# An antibody Fv against a RelE/ParE family toxin

A phenylalanine on one of the target's helices offers a broad aromatic face to an approaching antibody. Around it lie other nonpolar side chains, several acidic ones and a short stretch of strand. The target is a RelE/ParE family toxin of a type II toxin-antitoxin system from the Bacteroidota/Chlorobiota group, and the sequence may cover only one domain. All structures and binding effects described here were computed, and none was measured.

Target sequence: MSNLRKPIKVRLLKEAEEYFFAQSEKVQVKFHLAFDKVEAGHKGKWFEKLKGTDGLYEFRQSDHQKFYRVFAFWDSEERNTLIIGTHGFDKKSNKTPRKEIRKAEQIKRKYFETKISIK

Starting Fv: VH: QVQLVQSGAEVKKPGASVKLSCKASGFIFSIFLMSWVRQAPGQGLEWMGEILASKGIINYAQKFQGRVTITADTSTSTAYMELSSLRSEDTAVYYCARSFGLPFLFSRRSPYPYFKSWGQGTLVTVSS VL: DIQMTQSPSSLSASVGDKVTITCHASQGIKKSLAWYQQKPGKAPKPLIYAASKLASGVPSRFSGGGSGADYTLTISSLQPEDFATYYCQQTYSEPWTFGQGTKVEIK

This is the structural model for those sequences.
């Protein structure tokens, strides 16, 4: 029996959603297509793990002016494998700012703490 | 390049129906919100309803509820609007329009639902 | 439904004049307001969204402002190509309603 479905789900938390809607239409479409490809299980440079972090991944898009980033992490506790986008930011240099990494790791921690409270 | 190309002018008698088309190009049709807006001669703009094909969402202005049917064919990237029980007051130019950006991200609605792109308009004349 | 009332219904102005058009909503709309320009025989063109943000490609002489229920469109120095009818639209809740329009005429 072939797998005709999207085995992964992507969801953005509020701050990541706000970042998304603040972008140009073209950037919104680029992120949407990347989310869709990741949900279908495709791999590519638009979604990669950040080395040296507590399980962070990065959605990557760009245009001629800017580099756009949405941090994410996996929630493997769900029935369907789930990717959670924490927040977005404009990347201004080759280095991912440590402040943004700490923020994403804090959001990840809060996310799982909230899940434990609901259980 | 975003383009919305509408079907040609129509002349109808009272009581008839009209079905207009709006063929889209330059964007992924199914994920953008498509609306129909009309303008009677010398009058302002009036929103009639909208469709989002990817989610099966259709909304109508209450004034047109029961007379308007909005549909879409994603295989041809074409939106349709059918207006029934035509009256002389329905004489107008009918526009299709596409909203700025994506209307939804998963379940969250965009805060910016203005109409960025418009078709050229279709004149529908209802006369006895 | 949220009613949108524009003022004035029409105005006459000379090239170079500052023009202000107002739009009143029947309730607060939290800056969810767009402005459109329409020339005869043409589809409307967006100018402003979110009350004050310029749409792509719109000249900087156009600006928008306001809050609550009261909004303005300003053309700082009217150009020959600005003679048109202008519409406001609330984007706060369905149905998306428009003002009745303001016609800007030369002289």

HC and LC mark the antibody's heavy and light chains, each numbered sequentially. Residues without either label belong to the target.

The starting design reached the target mainly through CDR-H3. HC S110, HC P111 and HC Y112 gathered around the phenylalanine, F21, while HC L105 lay against L12, E17, F20, F21 and F35. HC R98 and HC K116 formed salt bridges with E25, and CDR-H1 touched E25, V29 and L33. Each trial was compared with the working design, meaning the best one up to that point.

## Trial 1: HC S107->D

HC S107, in CDR-H3, had no steady contact with the target. Upon its replacement with aspartate, the complex was predicted to form less readily. The aspartate only grazed R11. It probably brought a charge that was costly to desolvate, with no firm salt bridge in return. The starting design remained the working design.

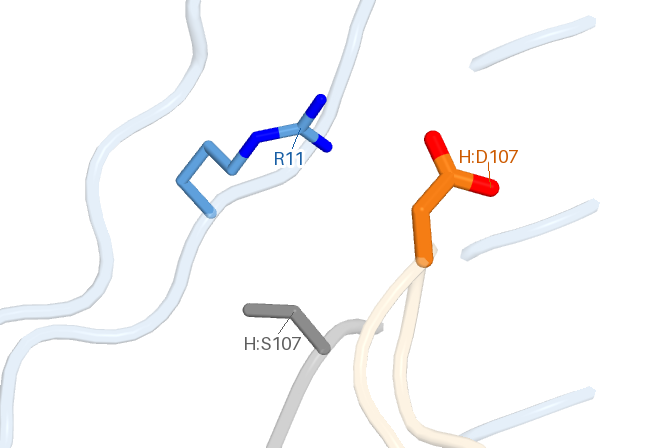
HC S107->D near target R11, with the old side chain in gray, the new one in orange and the target in blue. Throughout, dashed lines are the polar contacts of just the one model drawn; the discussion ignores those that don't recur across predictions.

## Trial 2: HC G101->S

HC G101, also in CDR-H3, made a backbone hydrogen bond to E25. Introducing serine gave a large decline in predicted binding. No reliable pose emerged, so there were no new contacts to interpret. Glycine permits tight approaches and unusual backbone angles, and this loop may have needed either. The glycine stayed.

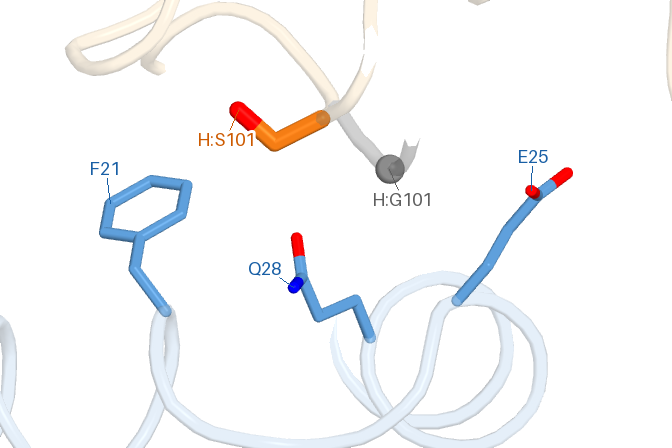
HC G101->S with target F21, E25 and Q28.

## Trial 3: HC L102->P/HC F104->L/LC K30->S

In CDR-H3, HC L102 lay against Q28, V29 and H32 and made a backbone hydrogen bond to Q28, while HC F104 only brushed F21. LC K30, in CDR-L1, had no lasting contact. Once these replacements were in the sequence, predicted affinity was higher, and this became the working design.

The pose shifted. HC P102 kept the leucine's packing partners but lost the hydrogen bond. HC L104 settled against L12, F20, F21 and F35, taking over L12 and F20 from HC L105, while LC S30 stayed clear of the target. Elsewhere, HC K55 gained a salt bridge with D36, HC F100 met F21 and HC F106 reached K9, though HC G101 lost its bond to E25.

Proline may have stiffened the loop, and leucine may have fitted the nonpolar patch better than a rigid ring. Because the replacements arrived together, none could be credited alone.

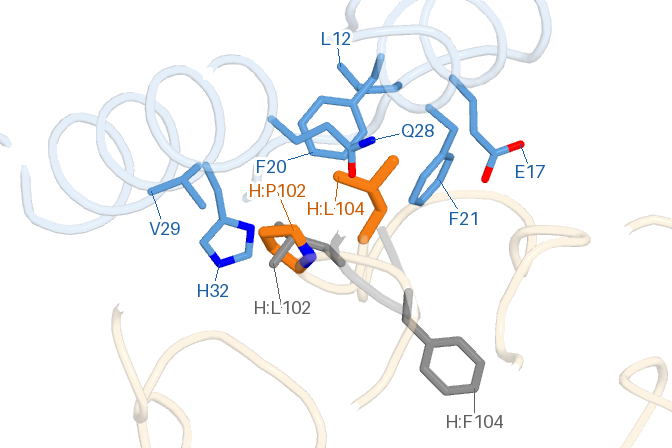
HC L102->P/HC F104->L with target L12, E17, F20, F21, Q28, V29 and H32.

## Trial 4: HC P102->A

HC P102 rested on the helix at Q28, V29 and H32. Upon replacement with alanine, the modelled complex formed far less readily. The variant had no dependable pose. Both leucine and proline had covered this surface, so a lone methyl group was probably too small to seat the loop. Proline was retained.

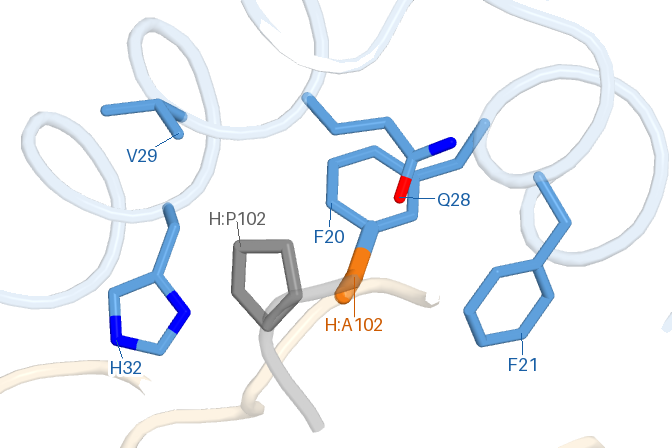
HC P102->A with target F20, F21, Q28, V29 and H32.

## Trial 5: HC I31->A

In the working design, HC I31 of CDR-H1 packed against V29, H32 and L33. Putting alanine there produced a decline in computed binding. Only a faint contact with H32 survived. The branched isoleucine had likely buried nonpolar helix surface that alanine could not reach, and it was kept.

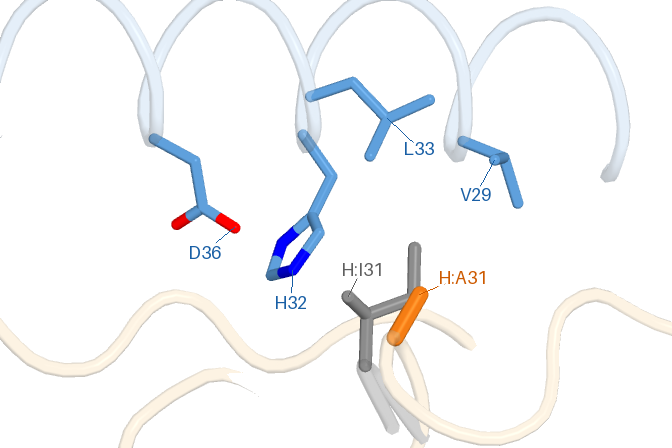
HC I31->A with target V29, H32, L33 and D36.

## Trial 6: HC F100->Y/HC P102->L/HC S107->T

All these positions lie in CDR-H3. HC F100 touched F21, HC P102 covered Q28, V29 and H32, and HC S107 by now made a hydrogen bond to the L12 backbone. Once the replacements were made, expected affinity was much lower, and the set was discarded.

HC Y100 lay against E25 instead of F21, and HC T107 merely skimmed E17. HC L102 kept the helix packing and recovered its backbone bond to Q28. The bond from HC G101 to E25 also returned, and HC L105 touched H32. However, HC F32 left E25, HC L104 left F35, and the salt bridge from HC K55 to D36 broke. The restored hydrogen bonds apparently could not offset these losses, although no single replacement could be blamed.

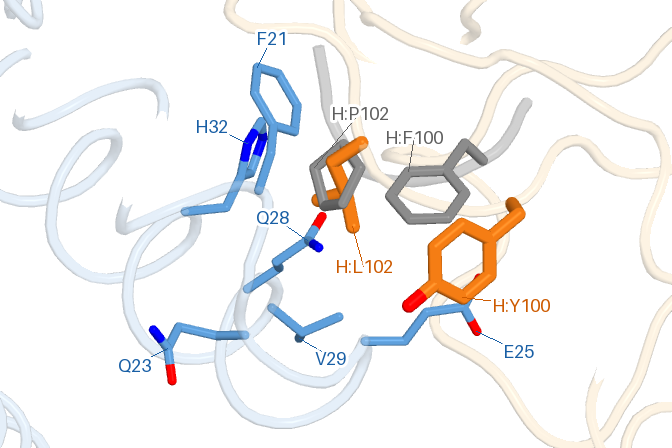
HC F100->Y/HC P102->L with target F21, Q23, E25, Q28, V29 and H32.

## Trial 7: HC R98->T/HC P102->G/HC F106->S

HC R98 formed a salt bridge with E25, and HC P102 sat on Q28, V29 and H32. Further along CDR-H3, HC F106 lay against K9 and made a backbone hydrogen bond to R11. Upon these replacements, the complex was predicted to form far less readily.

No trustworthy pose was found. A charge, a loop constraint and an aromatic ring had disappeared together. Trial 4 suggested that shrinking HC P102 might have been enough, so the other replacements could not be judged separately. The working design was unchanged.

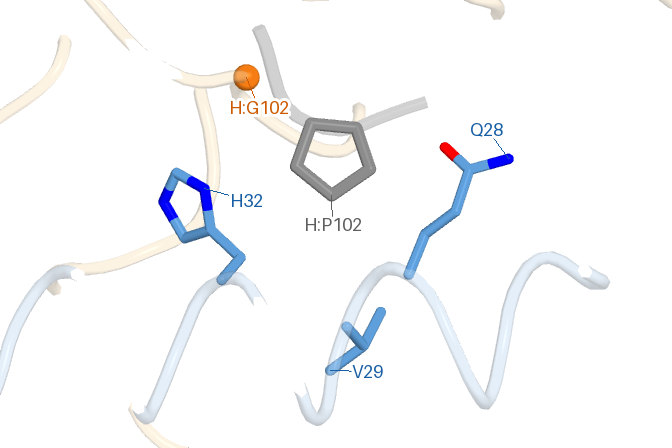
HC P102->G with target Q28, V29 and H32.

## Trial 8: HC K116->I

HC K116, near the end of CDR-H3, also paired with the carboxylate of E25. Introducing isoleucine brought a steep decline in predicted binding, so lysine stayed.

Isoleucine made no steady contact, and the pose moved. HC I31 lost V29, HC K55 lost D36, and HC S107 lost its bond to L12. Removing a positive charge near E25 may have contributed, but such scattered losses also suggested that a beta-branched residue disturbed the base of the loop.

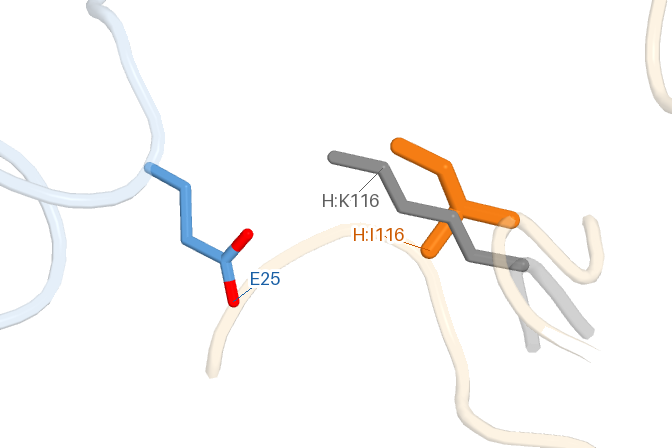
HC K116->I with target E25.

## Trial 9: HC I31->Y

This trial returned to HC I31 and its contacts with V29, H32 and L33. Once tyrosine was in the sequence, modelled affinity was lower. The ring kept those partners and added a hydrogen bond to D36, so the contacts did not explain the result. Taken with alanine, it suggested that isoleucine's intermediate size and shape suited the spot. Isoleucine remained.

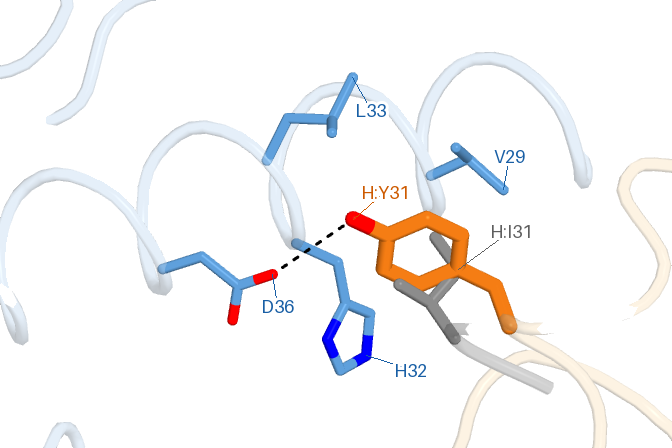
HC I31->Y with target V29, H32, L33 and D36.

## Trial 10: HC F106->Y

HC F106 lay along the target's strand, touching K9 and bonding to R11 through its backbone. Upon replacement with tyrosine, the computed complex formed more readily. HC Y106 preserved both interactions and also packed against V10. The ring may have seated more fully on the strand, with its hydroxyl suiting the partly polar surroundings, though no new hydrogen bond appeared. Tyrosine entered the working design.

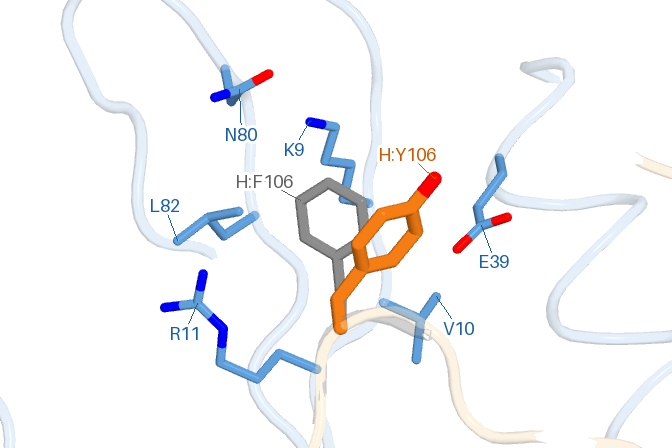
HC F106->Y with target K9, V10, R11, E39, N80 and L82.

## Trial 11: HC P113->Q

HC P113, in CDR-H3, had no persistent contact with the target. Introducing glutamine gave an improvement in predicted binding, and the replacement was carried forward.

HC Q113 packed against F21, while HC P111 let go of that ring and HC K116 lost its salt bridge to E25. The longer side chain, or the freer backbone, probably let the loop fit around F21 better. The result also suggested that the lysine's salt bridge was dispensable here, and so perhaps not the whole explanation for trial 8.

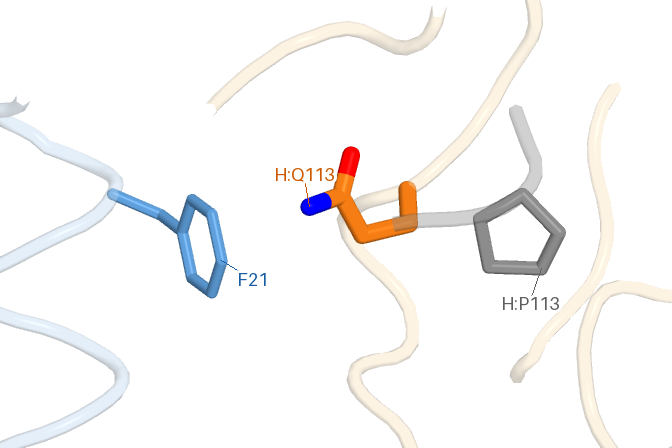
HC P113->Q with target F21, the old binder overlaid on the new pose.

## Trial 12: HC S107->D

The replacement from trial 1 now met a different setting, with HC S107 hydrogen-bonded to the L12 backbone. Once aspartate was present, expected affinity was lower, and serine was kept.

HC D107 had no stable contact. HC Y106 gained packing with R11 and L82 but lost its backbone bond to R11, and HC Y112 reached E17. Unlike a hydroxyl, a carboxylate cannot donate a hydrogen bond. Both aspartate trials were consistent with a charge that found no good partner beside this strand.

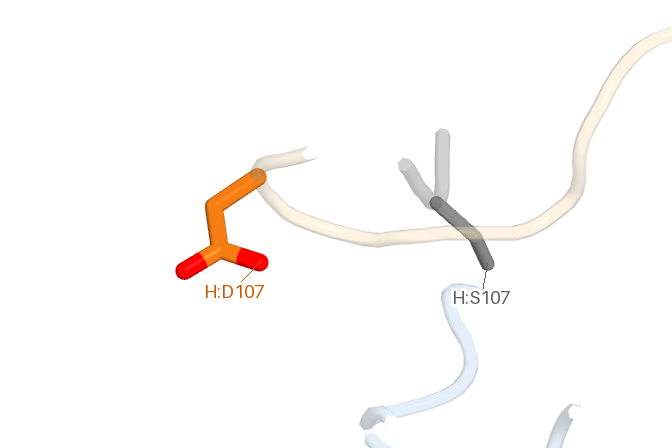
HC S107->D, the old binder overlaid on the new pose, with no target residue near enough to draw.

## Trial 13: HC Y112->R

HC Y112 of CDR-H3 lay across E18 and F21. Upon replacement with arginine, the complex was predicted to form less readily. HC R112 still touched F21 but lost E18, forming no salt bridge despite their opposite charges. HC K116 regained its pairing with E25. A flat ring probably covered this helix surface better than a flexible charged chain, and tyrosine stayed.

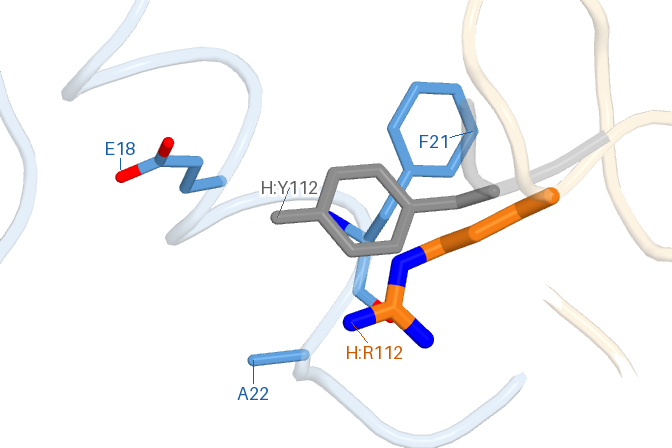
HC Y112->R with target E18, F21 and A22.

## Trial 14: HC F100->W

HC F100 packed against F21. Introducing tryptophan led to a decline in modelled binding, so phenylalanine was retained.

The pose shifted as HC W100 spread over F20, F21, Q28, V29 and H32 and hydrogen-bonded to Q28. HC L104 gained H32, HC Y112 gained E17, and HC K116 paired with E25. However, HC P102 lost its hold on Q28, V29 and H32. The indole seemed to have displaced a well-fitted neighbour, at a cost its own contacts did not repay.

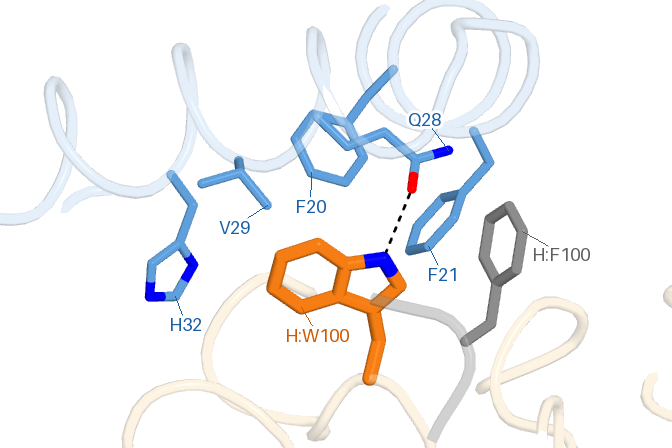
HC F100->W with target F20, F21, Q28, V29 and H32, the old binder overlaid on the new pose.

## Trial 15: HC P102->Y

In the working design, HC P102 still sat on Q28, V29 and H32. Once tyrosine took its place, predicted affinity was far lower, and the variant was set aside.

HC Y102 made only glancing contact with H32, D36 and E39. HC F100 reached Q28, HC Y112 reached E17 and HC K116 paired with E25, but HC L104 lost E17 and HC Y106 lost its backbone bond to R11. Tyrosine was probably too large for a seat that alanine had been too small to fill.

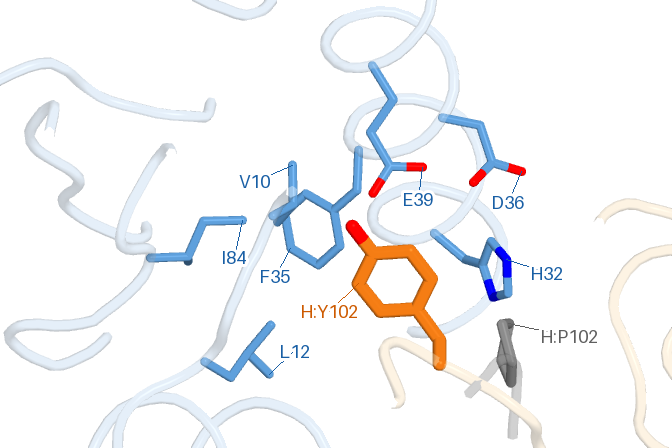
HC P102->Y with target V10, L12, H32, F35, D36, E39 and I84, the old binder overlaid on the new pose.

## Trial 16: HC F27->W/HC F100->S/HC R108->S

HC F27, in CDR-H1, lightly touched E25. In CDR-H3, HC F100 lay against F21 and HC R108 grazed E17. Upon these replacements, the computed complex formed much less readily, and the working design stood.

HC W27 packed against K26, HC S100 only brushed E25, and HC S108 remained marginal at E17. The salt bridge from HC K116 to E25 returned. Losing the aromatic contact with F21 was a plausible cause, but the trial did not isolate it.

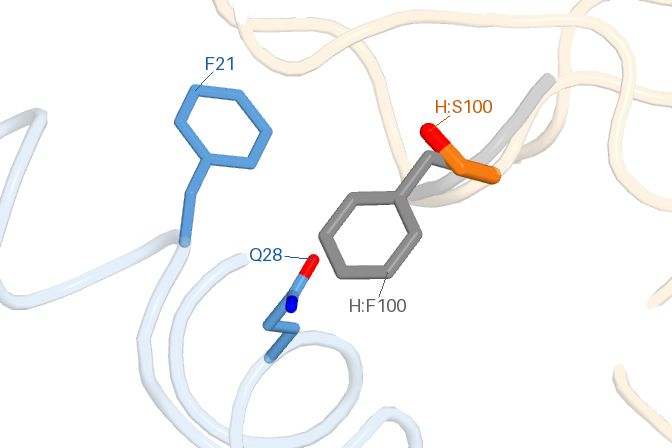
HC F100->S with target F21 and Q28.

## The final design

The best design came from trial 11 and carried HC L102->P/HC F104->L/HC F106->Y/HC P113->Q/LC K30->S. It was predicted to bind far better than the starting Fv, with a confidently modelled interface.

Final Fv: VH: QVQLVQSGAEVKKPGASVKLSCKASGFIFSIFLMSWVRQAPGQGLEWMGEILASKGIINYAQKFQGRVTITADTSTSTAYMELSSLRSEDTAVYYCARSFGPPLLYSRRSPYQYFKSWGQGTLVTVSS VL: DIQMTQSPSSLSASVGDKVTITCHASQGISKSLAWYQQKPGKAPKPLIYAASKLASGVPSRFSGGGSGADYTLTISSLQPEDFATYYCQQTYSEPWTFGQGTKVEIK

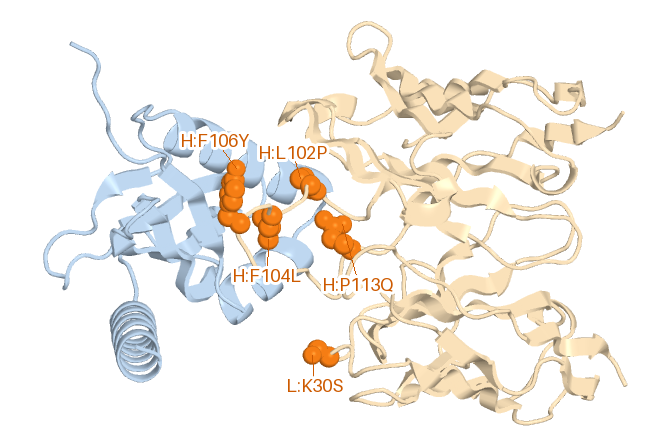
The whole final complex, with the target in pale blue, the binder in pale orange and side chains that differ from the start as orange spheres.

## What this target wants from a binder

The predictions favored a heavy-chain interface centred on F21, with aromatic rings at HC F100 and HC Y112 and glutamine at HC Q113 around it. Aliphatic HC L104 covered the patch formed by L12, E17, F20, F21 and F35. The helix bearing V29 and H32 was best matched by medium-sized nonpolar side chains, HC I31 and HC P102, with HC F32 alongside.

At the strand, the models preferred HC Y106 against K9 and V10, with a backbone bond to R11, and the small hydroxyl of HC S107 beside the L12 backbone. Positive side chains met acidic ones, HC R98 at E25 and HC K55 at D36, although neither was tested alone.

The predictions argued against much smaller or bulkier residues at HC 31 and HC 102, tryptophan at HC 100, aspartate at HC 107 and arginine at HC 112. They also favored keeping HC G101 and HC K116. Added contacts were no guarantee of better predicted binding, particularly when they came at the expense of a neighbour that already fitted.